Interviewer: The target is a BC1872 family protein from an unclassified Paenibacillus, possibly just one domain, and the binder is an antibody Fv.

Target sequence: MTQTALTREQVLAMEPGQELDALVAQHVMGWHKGDPWGGAYWVDSDKCLRYEILVFKPSLHINIAWGVGEWFAETGIRGRYAKRLKEVILANKGECSTFDMVHASPADRCKAALLAVLDL

Starting design: VH: EVQLVESGGGLVQPGGSLRLSCAASGFTIIEHSMHWVRQAPGKGLEWVAVIFAYSGNTAYADSVKGRFTISADTSKNTAYLQMNSLRAEDTAVYYCARDEGFDPLIFGYWGQGTLVTVSS VL: DIQMTQSPSSLSASVGDRVTITCRASQDIKNYLAWYQQKPGKAPKLLIYSASTLQSGVPSRFSGSGSGTDFTLTISSLQPEDFATYYCQQFSTYGPTFGQGTKVEIK

A model of the two together, with the target as the first chain:
Amino acid sequence: MTQTALTREQVLAMEPGQELDALVAQHVMGWHKGDPWGGAYWVDSDKCLRYEILVFKPSLHINIAWGVGEWFAETGIRGRYAKRLKEVILANKGECSTFDMVHASPADRCKAALLAVLDL
Amino acid sequence: EVQLVESGGGLVQPGGSLRLSCAASGFTIIEHSMHWVRQAPGKGLEWVAVIFAYSGNTAYADSVKGRFTISADTSKNTAYLQMNSLRAEDTAVYYCARDEGFDPLIFGYWGQGTLVTVSS
Amino acid sequence: DIQMTQSPSSLSASVGDRVTITCRASQDIKNYLAWYQQKPGKAPKLLIYSASTLQSGVPSRFSGSGSGTDFTLTISSLQPEDFATYYCQQFSTYGPTFGQGTKVEIK
Repeated sequence: MTQTALTREQVLAMEPGQELDALVAQHVMGWHKGDPWGGAYWVDSDKCLRYEILVFKPSLHINIAWGVGEWFAETGIRGRYAKRLKEVILANKGECSTFDMVHASPADRCKAALLAVLDL
Repeated sequence: EVQLVESGGGLVQPGGSLRLSCAASGFTIIEHSMHWVRQAPGKGLEWVAVIFAYSGNTAYADSVKGRFTISADTSKNTAYLQMNSLRAEDTAVYYCARDEGFDPLIFGYWGQGTLVTVSS
Repeated sequence: DIQMTQSPSSLSASVGDRVTITCRASQDIKNYLAWYQQKPGKAPKLLIYSASTLQSGVPSRFSGSGSGTDFTLTISSLQPEDFATYYCQQFSTYGPTFGQGTKVEIK
């Protein structure tokens, strides 16, 4: 397969925005595009409607990023998510305190989620 | 605090029209789907319509298609239900409801309802 | 349309009783089911979604189970504030539908 997999470096370099948001929807949430009622939506693997594509912006909005993080509460990898968040913050700031973790940006939370799910 | 306040219910003759309003506070409707759910006296719940306020995309129950129109004014943070060609079977308490985050077809927040009576 | 059928239509129970309400879907809806409580003169309140997940702030005496077509809401020890009508609702398709309701009354 010539299709490239995401690398750690590619994820860390991403800007907040539509590309990062779509990767979160697809890889972290397991959603795919669907058009129930003729609109553009994220749907899950069972075709259940989950989010309107244009409104799902976890890289820009802390409330949505927080909801993505809460999905890990029901997984066996929430420790991996926390470790990746620390690593993302370190890469950006050169240091990472408990304060930095608590106040992590929406984009950093999205990157941490991607790295955790993909085990990068 | 999330609040939804319906208004515009009343007595109307068959074939008449009525416009319901749902004023939202504590959140912005542009980030959510807004729904109308009705309950005939002594009966169960029936989903009526949805609007995704960002896109303006809408869908309707078959029982109201062509007669009812859901709309939203994001500058007023308000959803509307225009009801035309009203019939006796449209008599109900009409509830405004908001989705529950990542589940746009689950109703986490409800108004107190407004009564519509269609009677000659 | 997916039809949702609740059983029983009504029941009488005493404070402290274990109460069980069932909901049957006309086709497989996996776990895409929610439960609501409605008290007289009030709007419905979401209790459970995804068949078994409690909504924030709902007492732990409420539980949901089931998948596919058969679902159960259980109240492990009925309290005075639990006398209400309960509705199931499927959200597996784009037009959500509700069961006809189960009224829980004082014995």

How does the design sit?

Designer: Every structure and binding effect here is a prediction from modelled interfaces, not a measurement. Numbering runs sequentially along each chain, and residues without a VH or VL label are the target's.

In CDR-H3, VH Phe102 nestles among largely hydrophobic residues, including Trp31, Tyr51 and Ile64. CDR-H2 lies against Trp37, Tyr41, Glu52, Leu54 and Val55, while VL meets the loop carrying Asp44, Asp46 and Cys48.

Interviewer: What happens with VH Glu31→Tyr?

Designer: This CDR-H1 glutamate only grazes Val55 and Asn63. With tyrosine, the design is predicted to bind far worse. No reliable pose emerges, and such light contacts don't explain why.

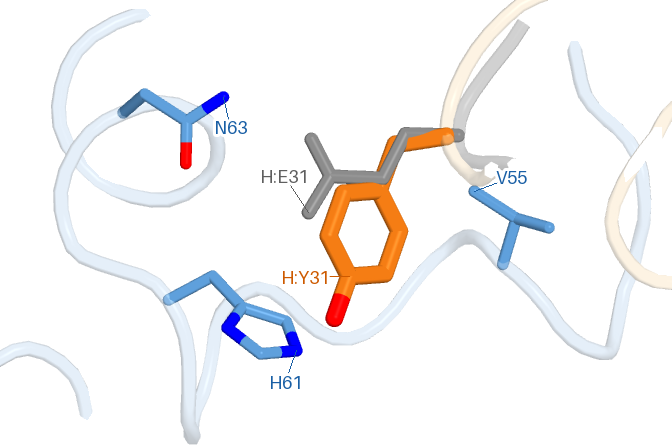
VH Glu31→Tyr near Val55, His61 and Asn63, with the old side chain gray, the new one orange and target residues blue. Dashes in these pictures mark polar contacts in a single prediction; the text follows the consensus of the predictions, so the two can differ.

Interviewer: And VH Phe102→Leu?

Designer: The ring touches Met29, Trp31, Tyr51, Phe56, Ile64, Gly67, Val68 and Trp71. Leucine is predicted to bind much worse, and its pose is uncertain. Though still hydrophobic, it probably cannot fill this pocket as a flat aromatic ring does.

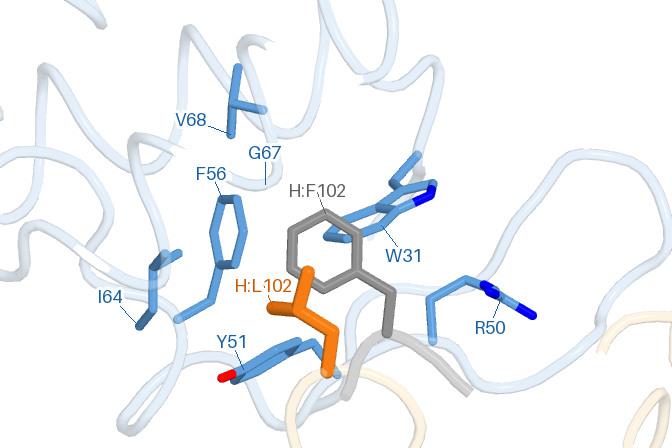
VH Phe102→Leu among Trp31, Tyr51, Phe56 and Ile64.

Interviewer: What about VH Asn57→Tyr, in CDR-H2?

Designer: The asparagine hydrogen-bonds to Tyr41. Predicted binding is far worse, with no dependable placement. A bulky ring may be unable to make the short amide's bond.

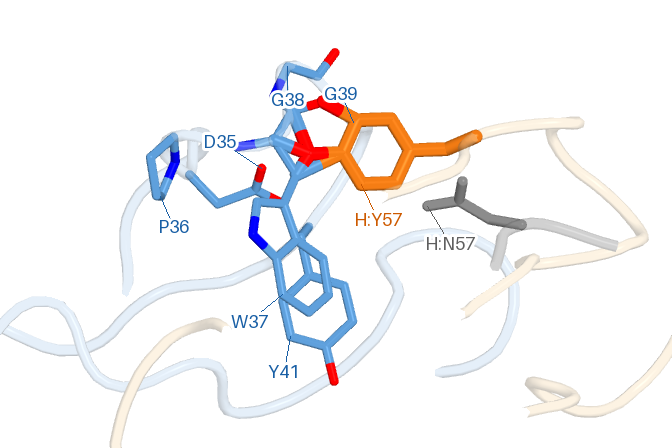
VH Asn57→Tyr beside Trp37, Gly38, Gly39 and Tyr41.

Interviewer: How does VH Phe102→Gly fare?

Designer: It removes the ring from that same pocket, and the variant is predicted to bind far worse. The model cannot place it confidently; presumably the pocket is left empty.

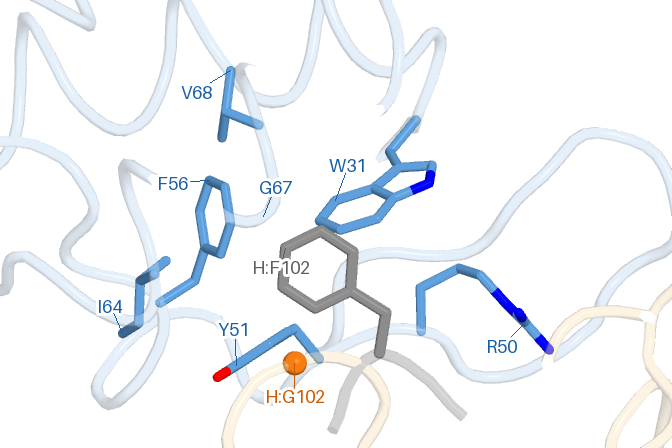
VH Phe102→Gly with Trp31, Tyr51, Phe56 and Ile64.

Interviewer: Suppose VH Ile30→Leu comes with VH Asp103→Ile?

Designer: VH Ile30 brushes Val55, and VH Asp103 forms a salt bridge with Arg50. Together they are predicted to bind worse, without a trustworthy pose. Losing the charge pair is a plausible cause, but this trial cannot separate the swaps.

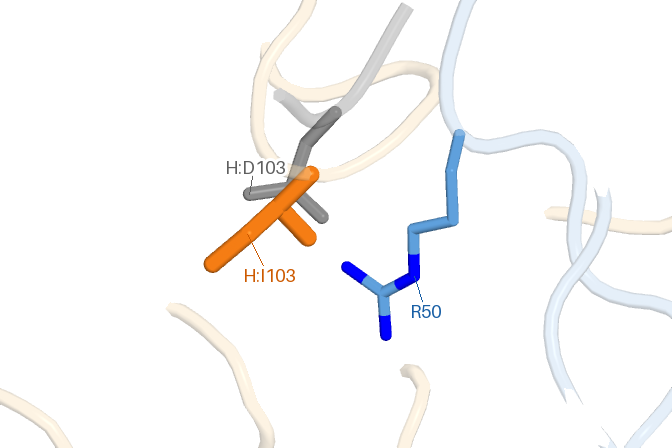
VH Asp103→Ile near Arg50, overlaid on the reference pose.

Interviewer: What does VH Ser55→Thr do?

Designer: This CDR-H2 serine hydrogen-bonds to Glu52. Threonine is predicted to bind much worse, and the pose is unresolved. It still has a hydroxyl, so its extra methyl may crowd the site or misalign the bond.

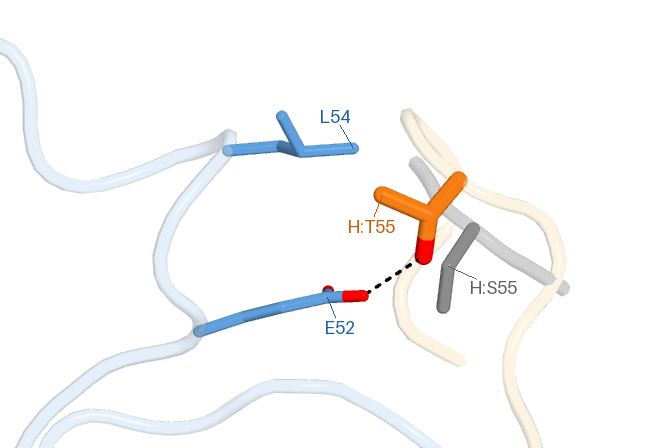
VH Ser55→Thr beside Glu52 and Leu54.

Interviewer: And VL Tyr94→Phe, in CDR-L3?

Designer: The tyrosine rests against Pro36 and Trp37. Predicted binding is about the same, so the reference stays. Phenylalanine keeps both contacts, suggesting the hydroxyl adds little.

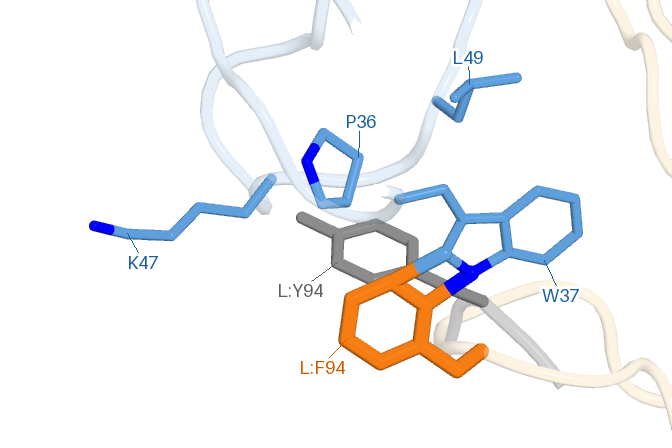
VL Tyr94→Phe next to Pro36 and Trp37.

Interviewer: What about VH Ser55→Gly?

Designer: Again the serine's partner is Glu52. This design is predicted to bind far worse and has no convincing pose. Glycine lacks the hydroxyl and may loosen the loop. Taken with threonine, that suggests the site needs both the hydroxyl and serine's compactness.

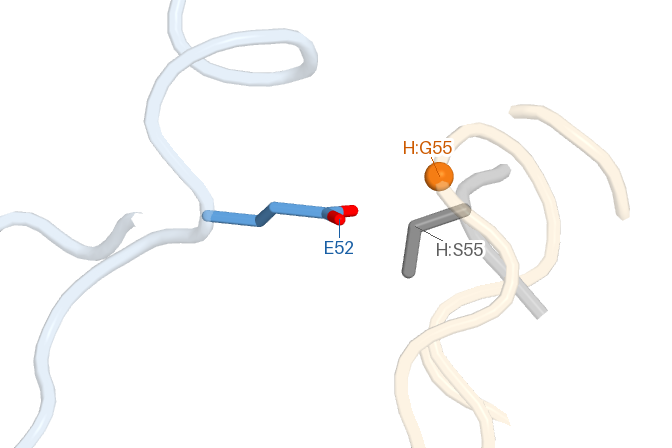
VH Ser55→Gly near Glu52.

Interviewer: How does VH Gly101→Leu fare?

Designer: This CDR-H3 glycine hardly reaches Arg50 and Tyr51. With leucine, the design is predicted to bind far better and becomes the reference. The new side chain packs against Tyr51, and the VH Phe102 backbone gains a hydrogen bond to Arg50. Leucine probably covers unused hydrophobic surface and steadies the loop.

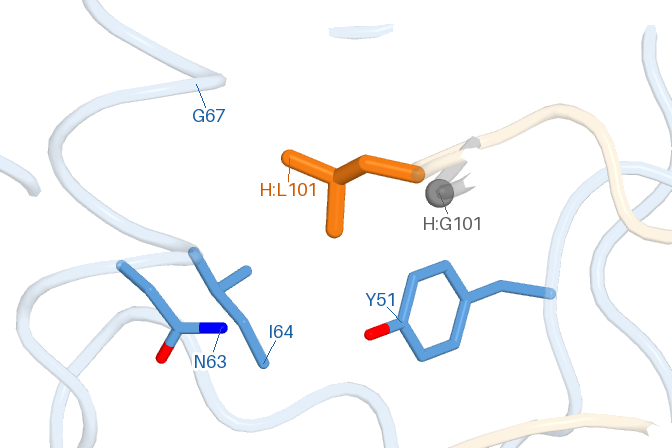
VH Gly101→Leu with Tyr51, Asn63, Ile64 and Gly67.

Interviewer: And VL Tyr32→Leu?

Designer: In CDR-L1, this tyrosine hydrogen-bonds to Asp44 and Asp46 and leans on Asp46 and Cys48. The swap is predicted to bind worse than the new reference. Only the Cys48 contact survives, and the likely cost is that leucine offers the aspartates no hydrogen-bond donor.

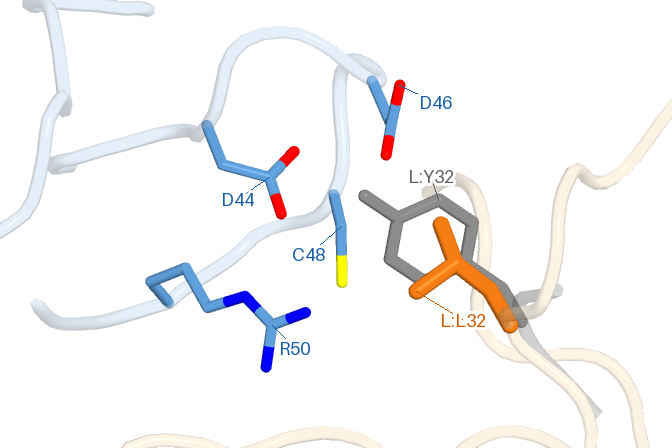
VL Tyr32→Leu beside Asp44, Asp46 and Cys48.

Interviewer: What about VH Ser55→Asp with VL Tyr94→Ser?

Designer: The old residues bond to Glu52 and lie on Pro36 and Trp37, respectively. The pair is predicted to bind far worse, with no settled pose. Aspartate could repel Glu52, and serine gives up the ring's packing; either or both may be responsible.

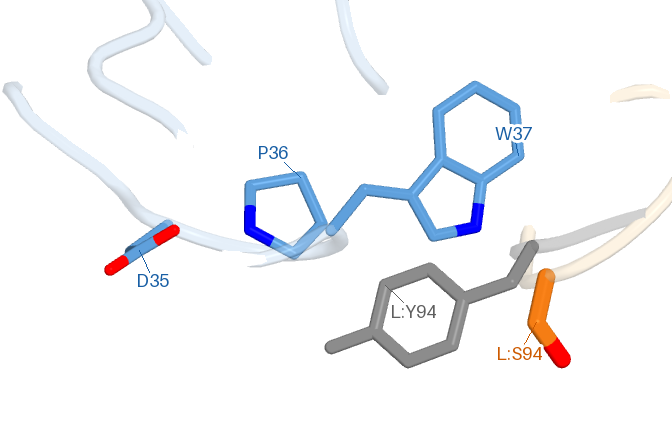
VL Tyr94→Ser near Pro36 and Trp37, overlaid on the reference pose.

Interviewer: And VH Tyr54→Trp with VH Phe102→Tyr?

Designer: VH Tyr54 covers Leu54 and Val55. VH Phe102 sits against Met29, Trp31, Tyr51, Phe56 and Gly67, its backbone bonded to Arg50. Binding is predicted to be much worse, and the placement is unreliable. Tryptophan may be too large, or the pocket may resist a buried hydroxyl, but neither swap is isolated.

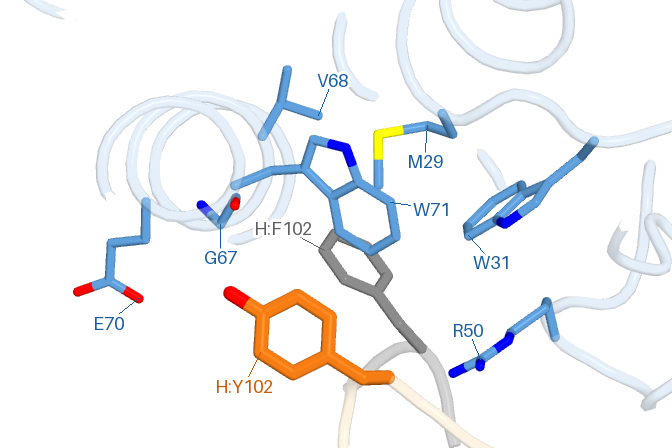
VH Phe102→Tyr among Met29, Trp31, Val68 and Trp71, overlaid on the reference pose.

Interviewer: What happens with VL Phe91→Arg?

Designer: This CDR-L3 ring contacts Cys48. Arginine is predicted to bind better, and the reference now carries it alongside VH Leu101. It hydrogen-bonds to the Leu49 backbone, while VL Lys30 gains a salt bridge with Asp46. A long donor side chain seems to suit this loop's available backbone.

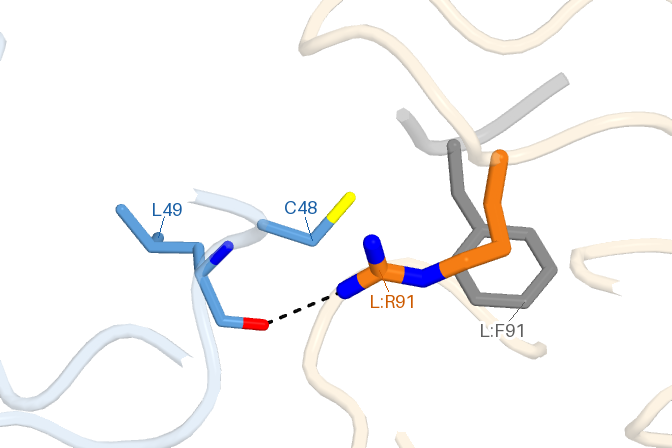
VL Phe91→Arg with Cys48 and Leu49.

Interviewer: What about VH Ala59→Lys with VL Gly95→Ile?

Designer: The alanine touches Trp37, and the glycine has no consistent target contact. The combination is predicted to bind better, so both join the reference. Lysine also packs against Trp37 and isoleucine just skims it, while VH Phe52 loses touch with Leu49. Fuller coverage of the tryptophan may help, though neither swap can be credited alone.

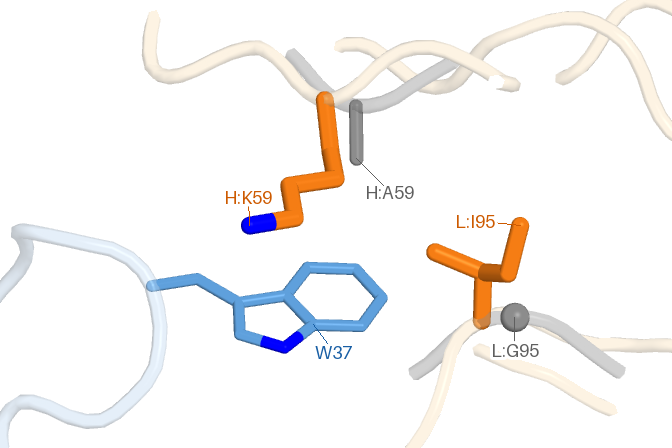
VH Ala59→Lys and VL Gly95→Ile around Trp37.

Interviewer: And VH Phe52→Tyr with VH Tyr54→Ser?

Designer: VH Phe52 lies against Trp37, Tyr41 and Glu52, and VH Tyr54 against Leu54 and Val55. This pair is predicted to bind far worse. VH Tyr52 keeps the old contacts and adds Leu49, but VH Ser54 only brushes Glu52, Leu54 and Val55, and VL Tyr32 stops packing against Asp44. Uncovering the hydrophobic patch is a likely cause, though the swaps are not separated.

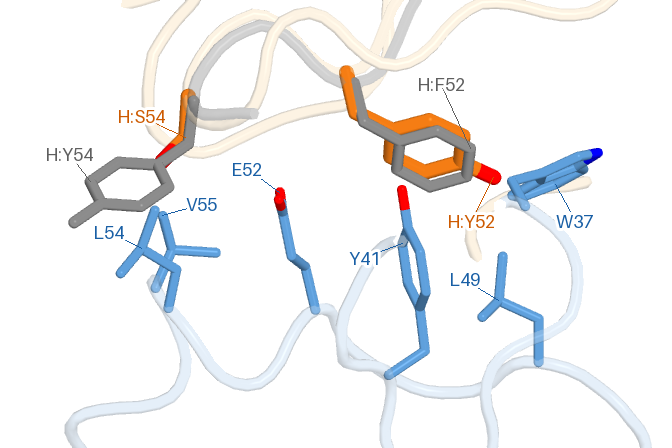
VH Phe52→Tyr and VH Tyr54→Ser with Trp37, Tyr41, Glu52, Leu54 and Val55.

Interviewer: Which design comes out best overall?

Designer: The one carrying VH Ala59→Lys, VH Gly101→Leu, VL Phe91→Arg and VL Gly95→Ile. It is predicted to bind far better than the start, with a confidently modelled interface, although VL Arg91 sits close to the like-charged Arg50.

Final design: VH: EVQLVESGGGLVQPGGSLRLSCAASGFTIIEHSMHWVRQAPGKGLEWVAVIFAYSGNTKYADSVKGRFTISADTSKNTAYLQMNSLRAEDTAVYYCARDELFDPLIFGYWGQGTLVTVSS VL: DIQMTQSPSSLSASVGDRVTITCRASQDIKNYLAWYQQKPGKAPKLLIYSASTLQSGVPSRFSGSGSGTDFTLTISSLQPEDFATYYCQQRSTYIPTFGQGTKVEIK

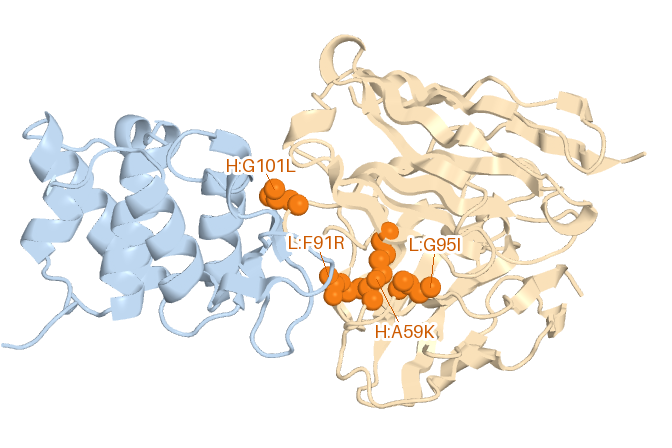
The whole final complex, with the target pale blue, the binder pale orange and side chains that differ from the start as orange spheres.

Interviewer: So what does this target want from a binder?

Designer: The predictions favor a hydrophobic CDR-H3 core, with VH Phe102 in the pocket and VH Leu101 against Tyr51 and Ile64. In CDR-H2, they favor rings at VH positions 52 and 54, plus the compact hydrogen-bonding VH Ser55 and VH Asn57 facing Glu52 and Tyr41. Trp37 appears to welcome packing, with VH Lys59 and VL Ile95 favored as a pair. The loop from Asp44 to Leu49 suits donors and positive charges: VL Lys30, VL Tyr32 and VL Arg91.

They disfavor shrinking VH Phe102, replacing VH Ser55 even conservatively, putting tyrosine at VH positions 31 or 57, and leaving the target's aspartates without a donor at VL position 32.